# Substitutions at an antibody interface with a beta-ketoacyl synthase

The target is a beta-ketoacyl synthase from Cutibacterium avidum, possibly just one domain: MVMTVRARGSKASWKVLAGDQIIGRLDRWITARGMRFYSAIAYHPTTGTPIRLEASSDMSERIELILRAWHDPESYTPHSPW

The starting antibody Fv, numbered sequentially along each chain: VH: EVKLQQSGAELVKPGASVKLSCTASGFTSTQSYMHWVKQRPGQGLEWIGRIYLKNGNIKYDPKFQGKATITVDMYSNIAYLRLTSLTSEDTAVYYCGRQDLVDDDFLWGAGTTVTVSS VL: DIELTQSPSSVPVTLGESVSISCRSSTSDPILASNLFIYWFLQRPGQSPQLLIYYNSNRASGVSDRFSGSGSGTDFTLRISRVEAGDFGVYYCLQVSVTPHTFGSGTKLEIK

Predicted structure:
């Protein structure tokens, strides 16, 4: 089933939603050279734990990555021997 | 409009149990945690545990395993902290705090003072 | 478990001055360091704590732009510009990345 995903927010910060659920967030920052980059966080669907995703200049790609992490969080969660 | 109201002060004897409450009102999302935090007189903040309101998933600091039990009544929006086998080391203010993933807020209750006195 | 150490433990400040407060993580695990998320709180005397900063650098609603958070990895900073009378109290950082969540040791901001 295809889920409608949208980002809502201000000029520099967005909440990424799937229906009424928040699934992640984006924060834009500007490099010293004026390049736009988006820091991305996905929320774990069961625990709510924030998962940091790699930043990118492509906002739409980051939204898609947040959605993928929502559906397969273990592939994006950092692993530690504990 | 958004509120956390905590139950009143408790004066209890060593060995007893106590159940503290935290009533939430004005919240619109279950994608949030209710945290419990201890603060001994003149000391810093100490995290006890949390419950994820969406599904009831609970985590404790190992130091409070067996001492503290977190529960929630989702119908009434009341979170509870039960403390057992009380000692003088349990004398503290206990705060509830609600961390909301949608609103990005972390709202604190006013705290409940528990005094364990022989 | 992650231990957060704040420095300084106490700092006297003259009204109108700026101050920085440090929060440092004990972890040497690069995975945890790359995923550490910090909240900052102020507890004024006799009051419950109040959220200032969430996820390292985002100001909470209603919080003055005199407060700013920064940092990554193991080292995080809260900066307070033009300190006002309402800024005195104890500042705590909290990591919300892994359980058990842990508060920093606290930094008391005092009037000089």
């Amino acid at each position: 089933m295809v889920m409608t995903v949208r980002a809502r927010g201000s000029k520099a910060s967005w909440k990424v939603l799937a229906g009424d659920q928040i699934i992640g967030r984006l924060d834009r920052w500007i490099t010293a050279r004026g390049m736009r980059f988006y820091s991305a966080i996905a929320y774990h669907p069961t625990t709510g734990t924030p998962i940091r995703l790699e930043a990118s200049s492509d906002m739409s790609e980051r939204i898609e990555l947040i959605l993928r992490a929502w559906h397969d969080p273990e592939s994006y969660t950092p692993h530690s021997p504990w | 409009e958004v509120k956390l109201q905590q139950s009143g002060a408790e004066l209890v004897k060593p060995g007893a149990s106590v159940k503290l409450s935290c009533t939430a009102s004005g919240f619109t999302s279950t994608q949030s945690y209710m945290h419990w935090v201890k603060q001994r007189p003149g000391q810093g903040l100490e995290w006890i545990g949390r419950i994820y309101l969406k599904n009831g998933n609970i985590k404790y600091d190992p130091k409070f395993q067996g001492k503290a039990t977190i529960t929630v009544d989702m119908y009434s929006n009341i979170a509870y902290l039960r403390l057992t086998s009380l000692t003088s080391e349990d004398t503290a203010v206990y705060y509830c705090g609600r961390q909301d993933l949608v609103d990005d807020d972390f709202l604190w209750g006013a705290g409940t003072t528990v005094t364990v006195s022989s | 478990d992650i231990e957060l150490t704040q420095s300084p433990s106490s700092v006297p400040v003259t009204l109108g001055e700026s101050v920085s407060i440090s929060c440092r993580s004990s972890t040497s695990d690069p995975i945890l360091a790359s995923n550490l998320f910090i909240y900052w709180f102020l507890q004024r005397p006799g009051q419950s704590p109040q959220l200032l900063i969430y996820y390292n650098s985002n100001r909470a609603s209603g919080v003055s732009d005199r407060f700013s958070g920064s940092g990554s990895g193991t080292d995080f900073t809260l900066r307070i510009s033009r300190v006002e009378a309402g800024d005195f109290g104890v500042y705590y950082c909290l990591q919300v990345s892994v359980t058990p969540h842990t508060f920093g040791s606290g930094t008391k901001l005092e009037i000089k």

Every structure and binding outcome here comes from computation, not experiment.

## 1. VL Ser34Arg + VL Tyr54Phe

VL Ser34, in CDR-L1, hydrogen-bonds through its backbone to target Arg52, while framework VL Tyr54 grazes target Arg25. By the model, the mutant is more likely to bind, and it becomes the parent sequence. Both contacts persist, and VL Tyr55 now also rests against target Ile41. That added packing may help, but neither substitution can be credited alone.

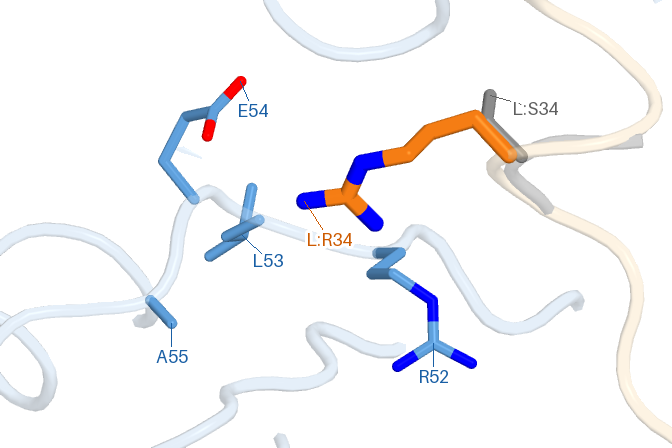
VL Ser34Arg near target Arg52 and Leu53, with the old side chain gray, the new one orange and target residues blue. Each close-up shows one of several predicted models, with close polar atoms joined by dashes; the text follows the consensus of the predictions, so the two can differ.

## 2. VH Gln31Asn + VL Ser97Gly

In CDR-H1, VH Gln31 lies against target Gln21 and hydrogen-bonds to the Ile22 backbone. VL Ser97, in CDR-L3, brushes target Thr49. Predicted binding becomes more likely, so both substitutions carry forward.

The shorter VH Asn31 bonds to the backbones of target Asp20 and Ile22. VH Arg50 gains hydrogen bonds to target Thr47 and Thr49, and VH Tyr52 replaces VH Lys54 in bonding to target Gln21. This reorganized network plausibly explains the gain.

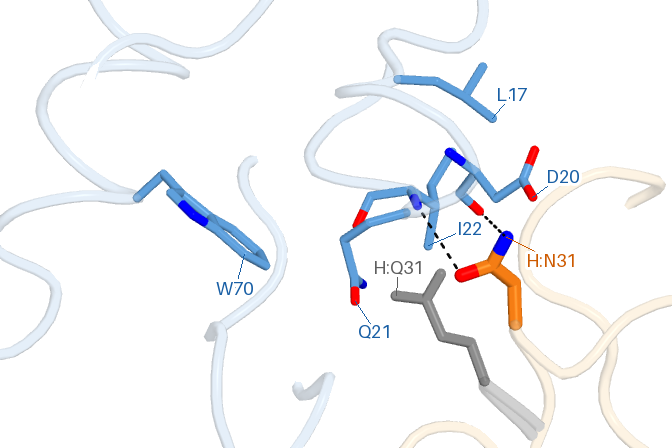
VH Gln31Asn beside target Asp20, Gln21 and Ile22.

## 3. VH Asn31Ile + VH Tyr52Asn

VH Asn31 holds the target backbone at Asp20 and Ile22. VH Tyr52, in CDR-H2, bonds to target Gln21 and covers Thr47 and Gly48. The model rates this mutant far less likely to bind and cannot place it reliably. Isoleucine's side chain cannot hydrogen-bond and asparagine lacks tyrosine's broad ring, so either could be responsible.

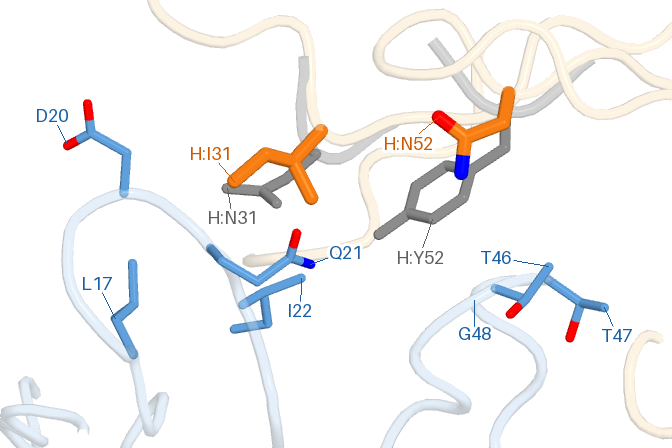
VH Asn31Ile + VH Tyr52Asn, overlaid on the parent's pose near target Asp20–Ile22 and Thr46–Gly48.

## 4. VH Tyr33Leu + VL Tyr55Trp

VH Tyr33, in CDR-H1, hydrogen-bonds to the target backbone from Thr47 to Thr49. VL Tyr55, in CDR-L2, sits against target Arg25 and Ile41 and bonds to Tyr43. The modelled chance of binding is about the same, and the parent sequence stays. VH Leu33 makes only glancing contact, while VL Trp55 spreads across target Arg25, Ile41, Tyr43 and Pro50. Broader packing may offset the lost hydrogen bonds.

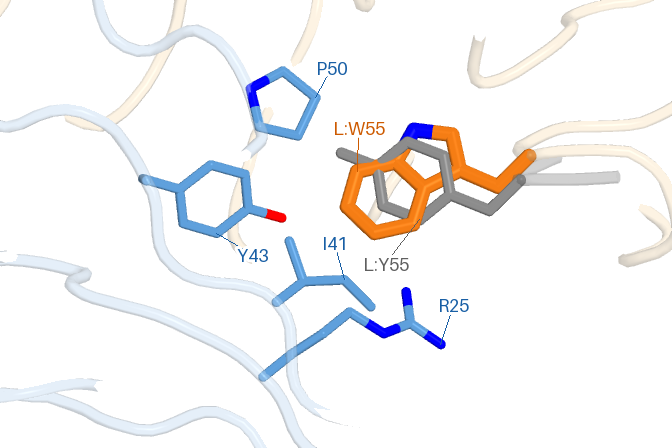
VL Tyr55Trp among target Arg25, Ile41, Tyr43 and Pro50.

## 5. VH Tyr33Phe + VL Val98Tyr

Besides its hydrogen bonds, VH Tyr33 lays its ring on target Thr47 and Gly48. VL Val98, in CDR-L3, has no lasting target contact. This pair is more likely to bind, by the model, and becomes the parent sequence.

VH Phe33 keeps the ring contact, suggesting the hydroxyl is dispensable. VL Tyr98 just reaches target Pro78, which VL Ile31 releases, and VH Lys59 meets target Thr47. These small changes do not clearly explain the gain.

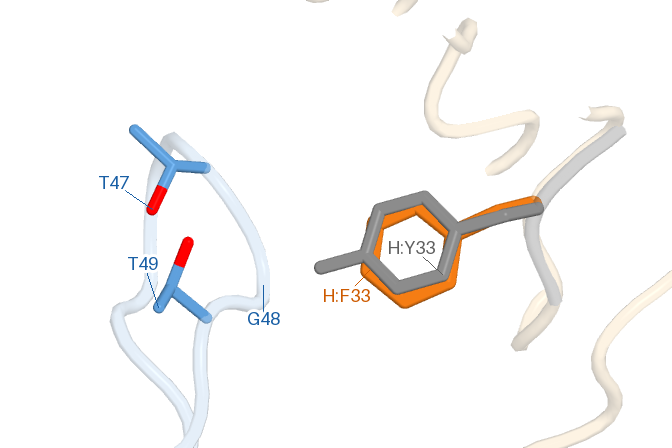
VH Tyr33Phe over target Thr47, Gly48 and Thr49.

## 6. VL Arg34Ser + VL Asn56Asp

In the current parent, VL Arg34 has both its backbone bond to target Arg52 and bonds to the Arg52 and Leu53 backbones. VL Asn56, in CDR-L2, skims target Arg52. The prediction hardly moves, and neither substitution is kept. VL Ser34 retains only the bond from its own backbone, but VL Asp56 forms a salt bridge with target Arg52, possibly compensating.

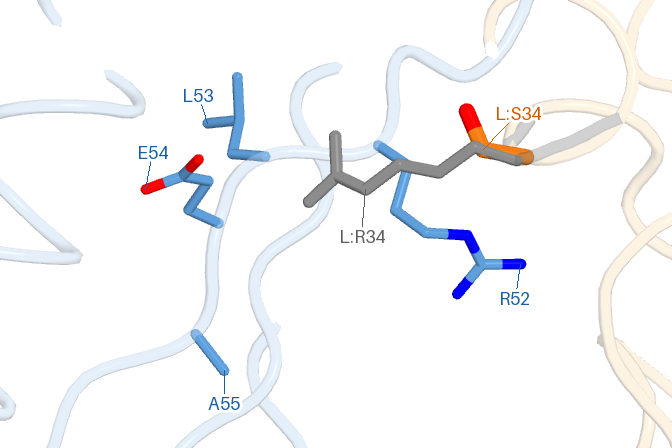
VL Arg34Ser alongside target Arg52, Leu53 and Glu54.

## 7. VH Phe33Ser + VH Asp104His

VH Phe33 covers target Thr47 and Gly48, and VH Asp104, in CDR-H3, forms salt bridges with target Lys15 and Arg25. Binding is predicted to be much less likely, with no dependable pose. Serine gives up the ring, and histidine removes the negative charge facing a basic patch. The charge is a reasonable suspect, though it is not isolated here.

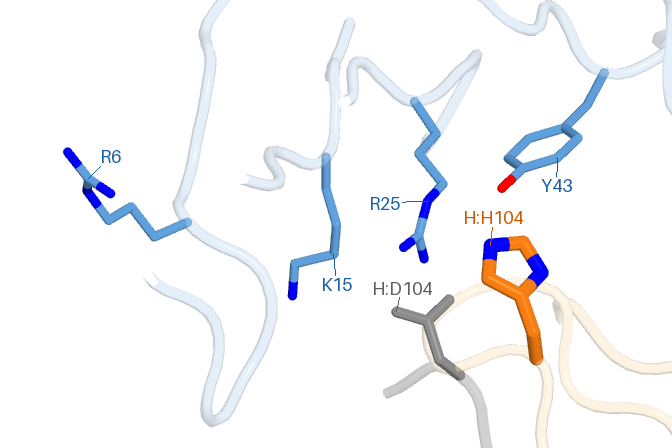
VH Asp104His near target Lys15, Arg25 and Tyr43.

## 8. VH Asp104Leu + VL Gly97Glu

VH Asp104 pairs with target Lys15 and Arg25, while VL Gly97 lightly touches target Thr49 and Pro50. The model finds the mutant far less likely to bind and settles on no trustworthy arrangement. Leucine cannot make salt bridges, and glutamate may crowd the space glycine leaves. Losing VH Asp104 is the thread shared with the previous mutant.

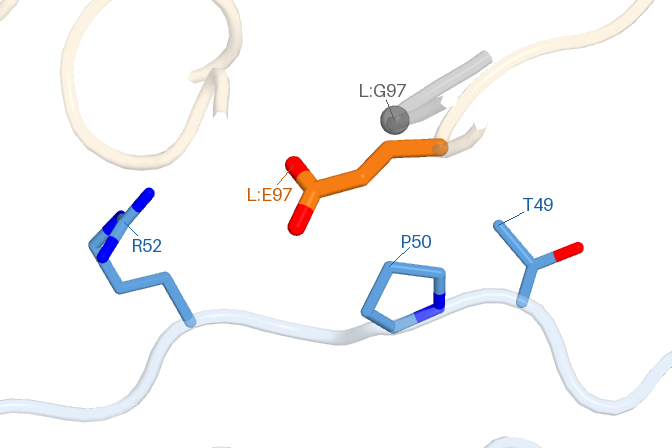
VL Gly97Glu, superimposed on the parent's pose near target Thr49, Pro50 and Arg52.

## 9. VH Tyr52Gln + VL Leu32Thr

VH Tyr52 spans target Gln21, Thr47 and Gly48. VL Leu32, in CDR-L1, nestles against the target's Pro78–Ser80 loop. The mutant comes out much less likely to bind in the model. The pose shifts, neither new residue holds a contact, and VH Lys54, Asn57 and Lys59 lose their packing. Shrinking side chains at two separate sites probably removes too much support.

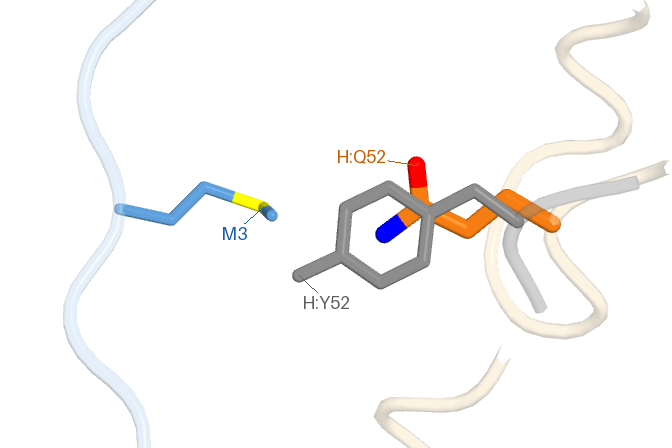
VH Tyr52Gln, with the parent laid onto the mutant's pose and target Met3 drawn.

## 10. VH Tyr52Glu + VH Lys59His

Both CDR-H2 residues touch target Thr47, and VH Tyr52 also reaches Gly48 and Gln21. By the model, binding becomes far less likely. In the shifted pose, VH His59 still meets target Thr47, but VH Glu52 only brushes Thr46, and VH Asn55 and Asn57 lose that residue. The missing ring seems the likelier cause.

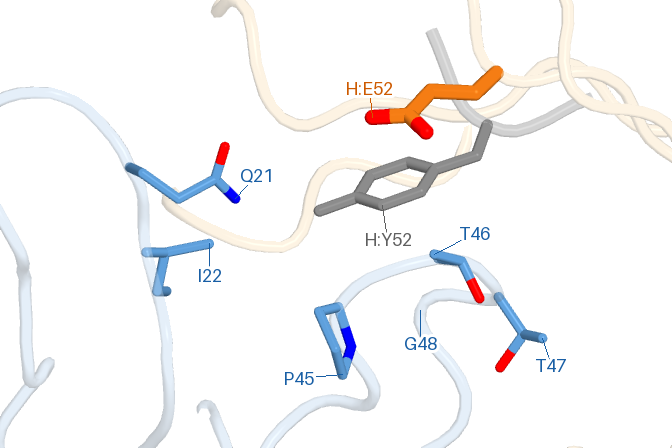
VH Tyr52Glu near target Gln21 and Pro45–Gly48.

## 11. VH Phe33Val + VH Asp105Asn

VH Phe33 rests on target Thr47 and Gly48, whereas VH Asp105, in CDR-H3, makes no consistent contact. This mutant is about as likely to bind, by the model, and is not carried forward. Neither new residue engages the target, but VH Tyr52 gains contact with target Thr46 and VH Asn55 bonds to the Pro45 backbone. Neighbors apparently can cover for a smaller residue at VH 33.

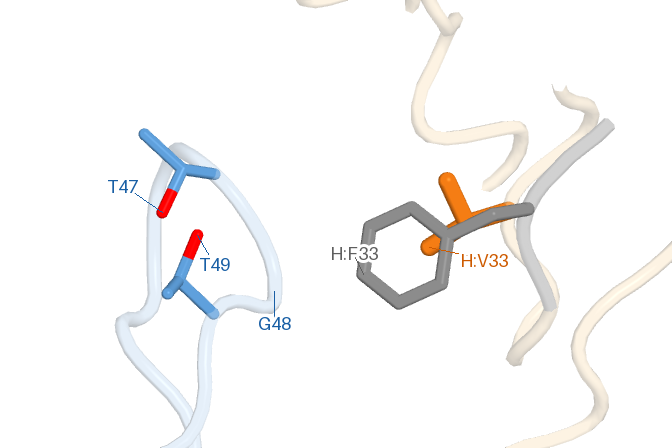
VH Phe33Val beside target Thr47, Gly48 and Thr49.

## 12. VH Tyr52Arg + VL Tyr55Arg

VH Tyr52 contacts target Gln21, Thr47 and Gly48, and VL Tyr55 contacts target Arg25, Ile41 and Tyr43. The predicted likelihood of binding falls sharply. VH Arg52 finds hydrogen bonds along the target's His44–Thr46 backbone, but VL Arg55 sits close to the equally positive target Arg25. The pose shifts, and VH Val102 and Asp104 lose target Lys15. Repulsion and displacement probably outweigh the new bonds.

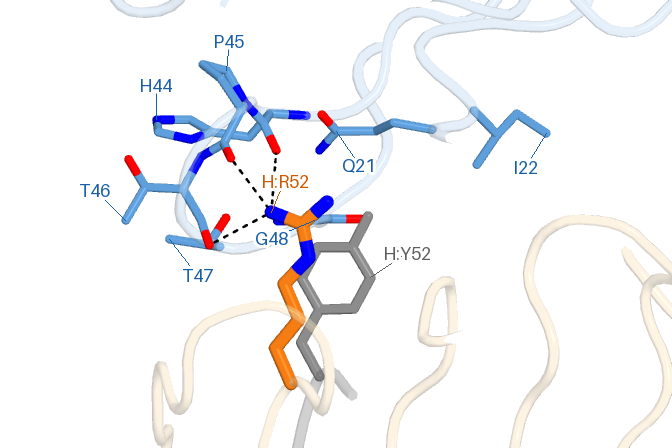
VH Tyr52Arg near target Gln21 and His44–Gly48.

## 13. VL Tyr55Phe + VL Ser57Thr

VL Tyr55 hydrogen-bonds to target Tyr43 and leans on Arg25 and Ile41. Nearby VL Ser57 has no regular target partner. The model sees little difference in the chance of binding, so the parent sequence stands. VL Phe55 loses the bond but fits against target Arg25, Ile41, Tyr43 and Pro50, while VL Thr57 grazes target Lys11. As with tryptophan, an aromatic ring appears sufficient.

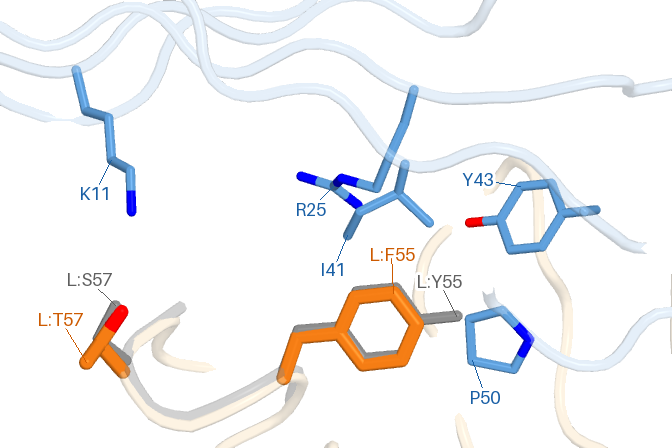
VL Tyr55Phe + VL Ser57Thr with target Lys11, Arg25, Ile41, Tyr43 and Pro50.

## 14. VL Arg34Ile + VL Arg59Ala

VL Arg34 bonds to target Arg52 and Leu53, while VL Arg59, in CDR-L2, has no stable contact. Modelled binding is essentially unchanged, and the parent sequence remains. VL Ile34 keeps the backbone bond and lies against target Arg52. Serine, arginine and isoleucine all preserve that bond, which may explain this position's tolerance.

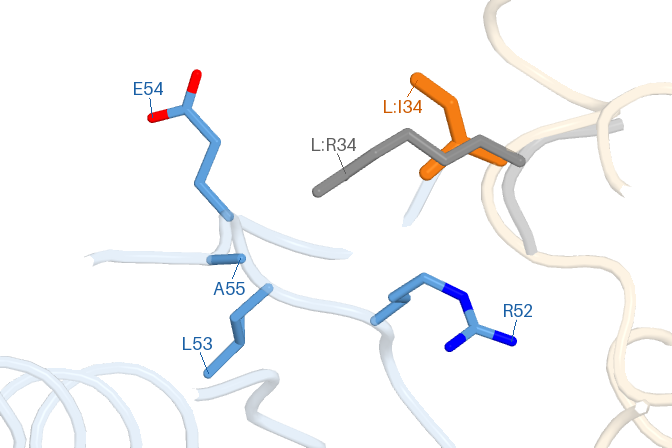
VL Arg34Ile next to target Arg52, Leu53 and Glu54.

## 15. VL Phe54Gln + VL Ala60Tyr

VL Phe54 only skims target Arg25, and VL Ala60, in CDR-L2, makes no sustained contact. By the model, the mutant is about equally likely to bind, and it is not adopted. Neither new side chain engages the target, consistent with both positions being peripheral.

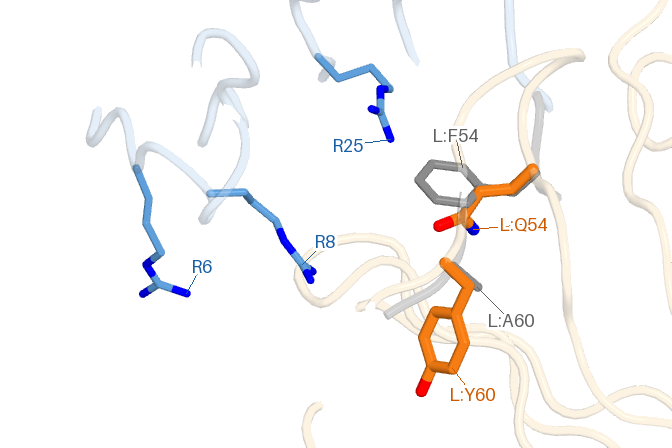
VL Phe54Gln + VL Ala60Tyr with target Arg6, Arg8 and Arg25.

## What the predictions favor

The best design is mutant 5, which the model places confidently and rates far more likely to bind than the start. It carries VH Gln31Asn + Tyr33Phe and VL Ser34Arg + Tyr54Phe + Ser97Gly + Val98Tyr.

Its sequence is: VH: EVKLQQSGAELVKPGASVKLSCTASGFTSTNSFMHWVKQRPGQGLEWIGRIYLKNGNIKYDPKFQGKATITVDMYSNIAYLRLTSLTSEDTAVYYCGRQDLVDDDFLWGAGTTVTVSS VL: DIELTQSPSSVPVTLGESVSISCRSSTSDPILARNLFIYWFLQRPGQSPQLLIFYNSNRASGVSDRFSGSGSGTDFTLRISRVEAGDFGVYYCLQVGYTPHTFGSGTKLEIK

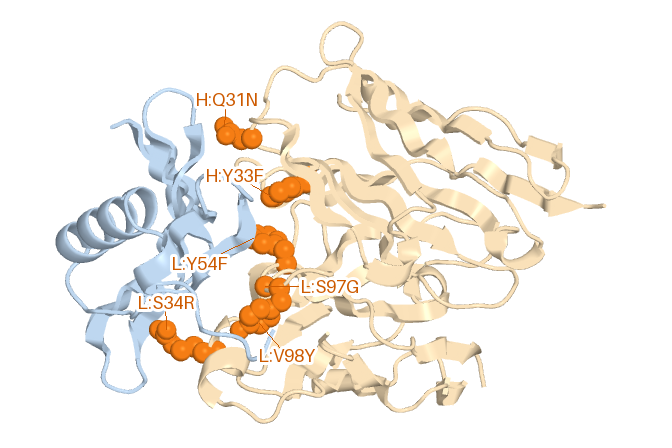
The final complex, with the target pale blue, the antibody pale orange and side chains that differ from the start as orange spheres.

Because substitutions come in pairs, each position's role is an inference. The predictions favor tyrosine at VH 52, reaching from target Gln21 to Thr47 and Gly48, and aspartate at VH 104, facing target Lys15 and Arg25. Every mutant replacing either is far less likely to bind in the model.

They also favor asparagine at VH 31 for the target's Asp20 and Ile22 backbone, and an aromatic ring at VL 55 against target Arg25, Ile41 and Tyr43. VH 33 accepts several hydrophobic side chains, with phenylalanine in the best design. CDR-L1 supplies backbone bonds to target Arg52, with little side-chain preference at VL 34, and places VL Leu32 against the target's Pro78–Ser80 loop.

On this evidence, avoid losing the VH 52 ring or the VH 104 charge, putting a positive charge at VL 55 beside target Arg25, and, more tentatively, adding bulk at VL 97.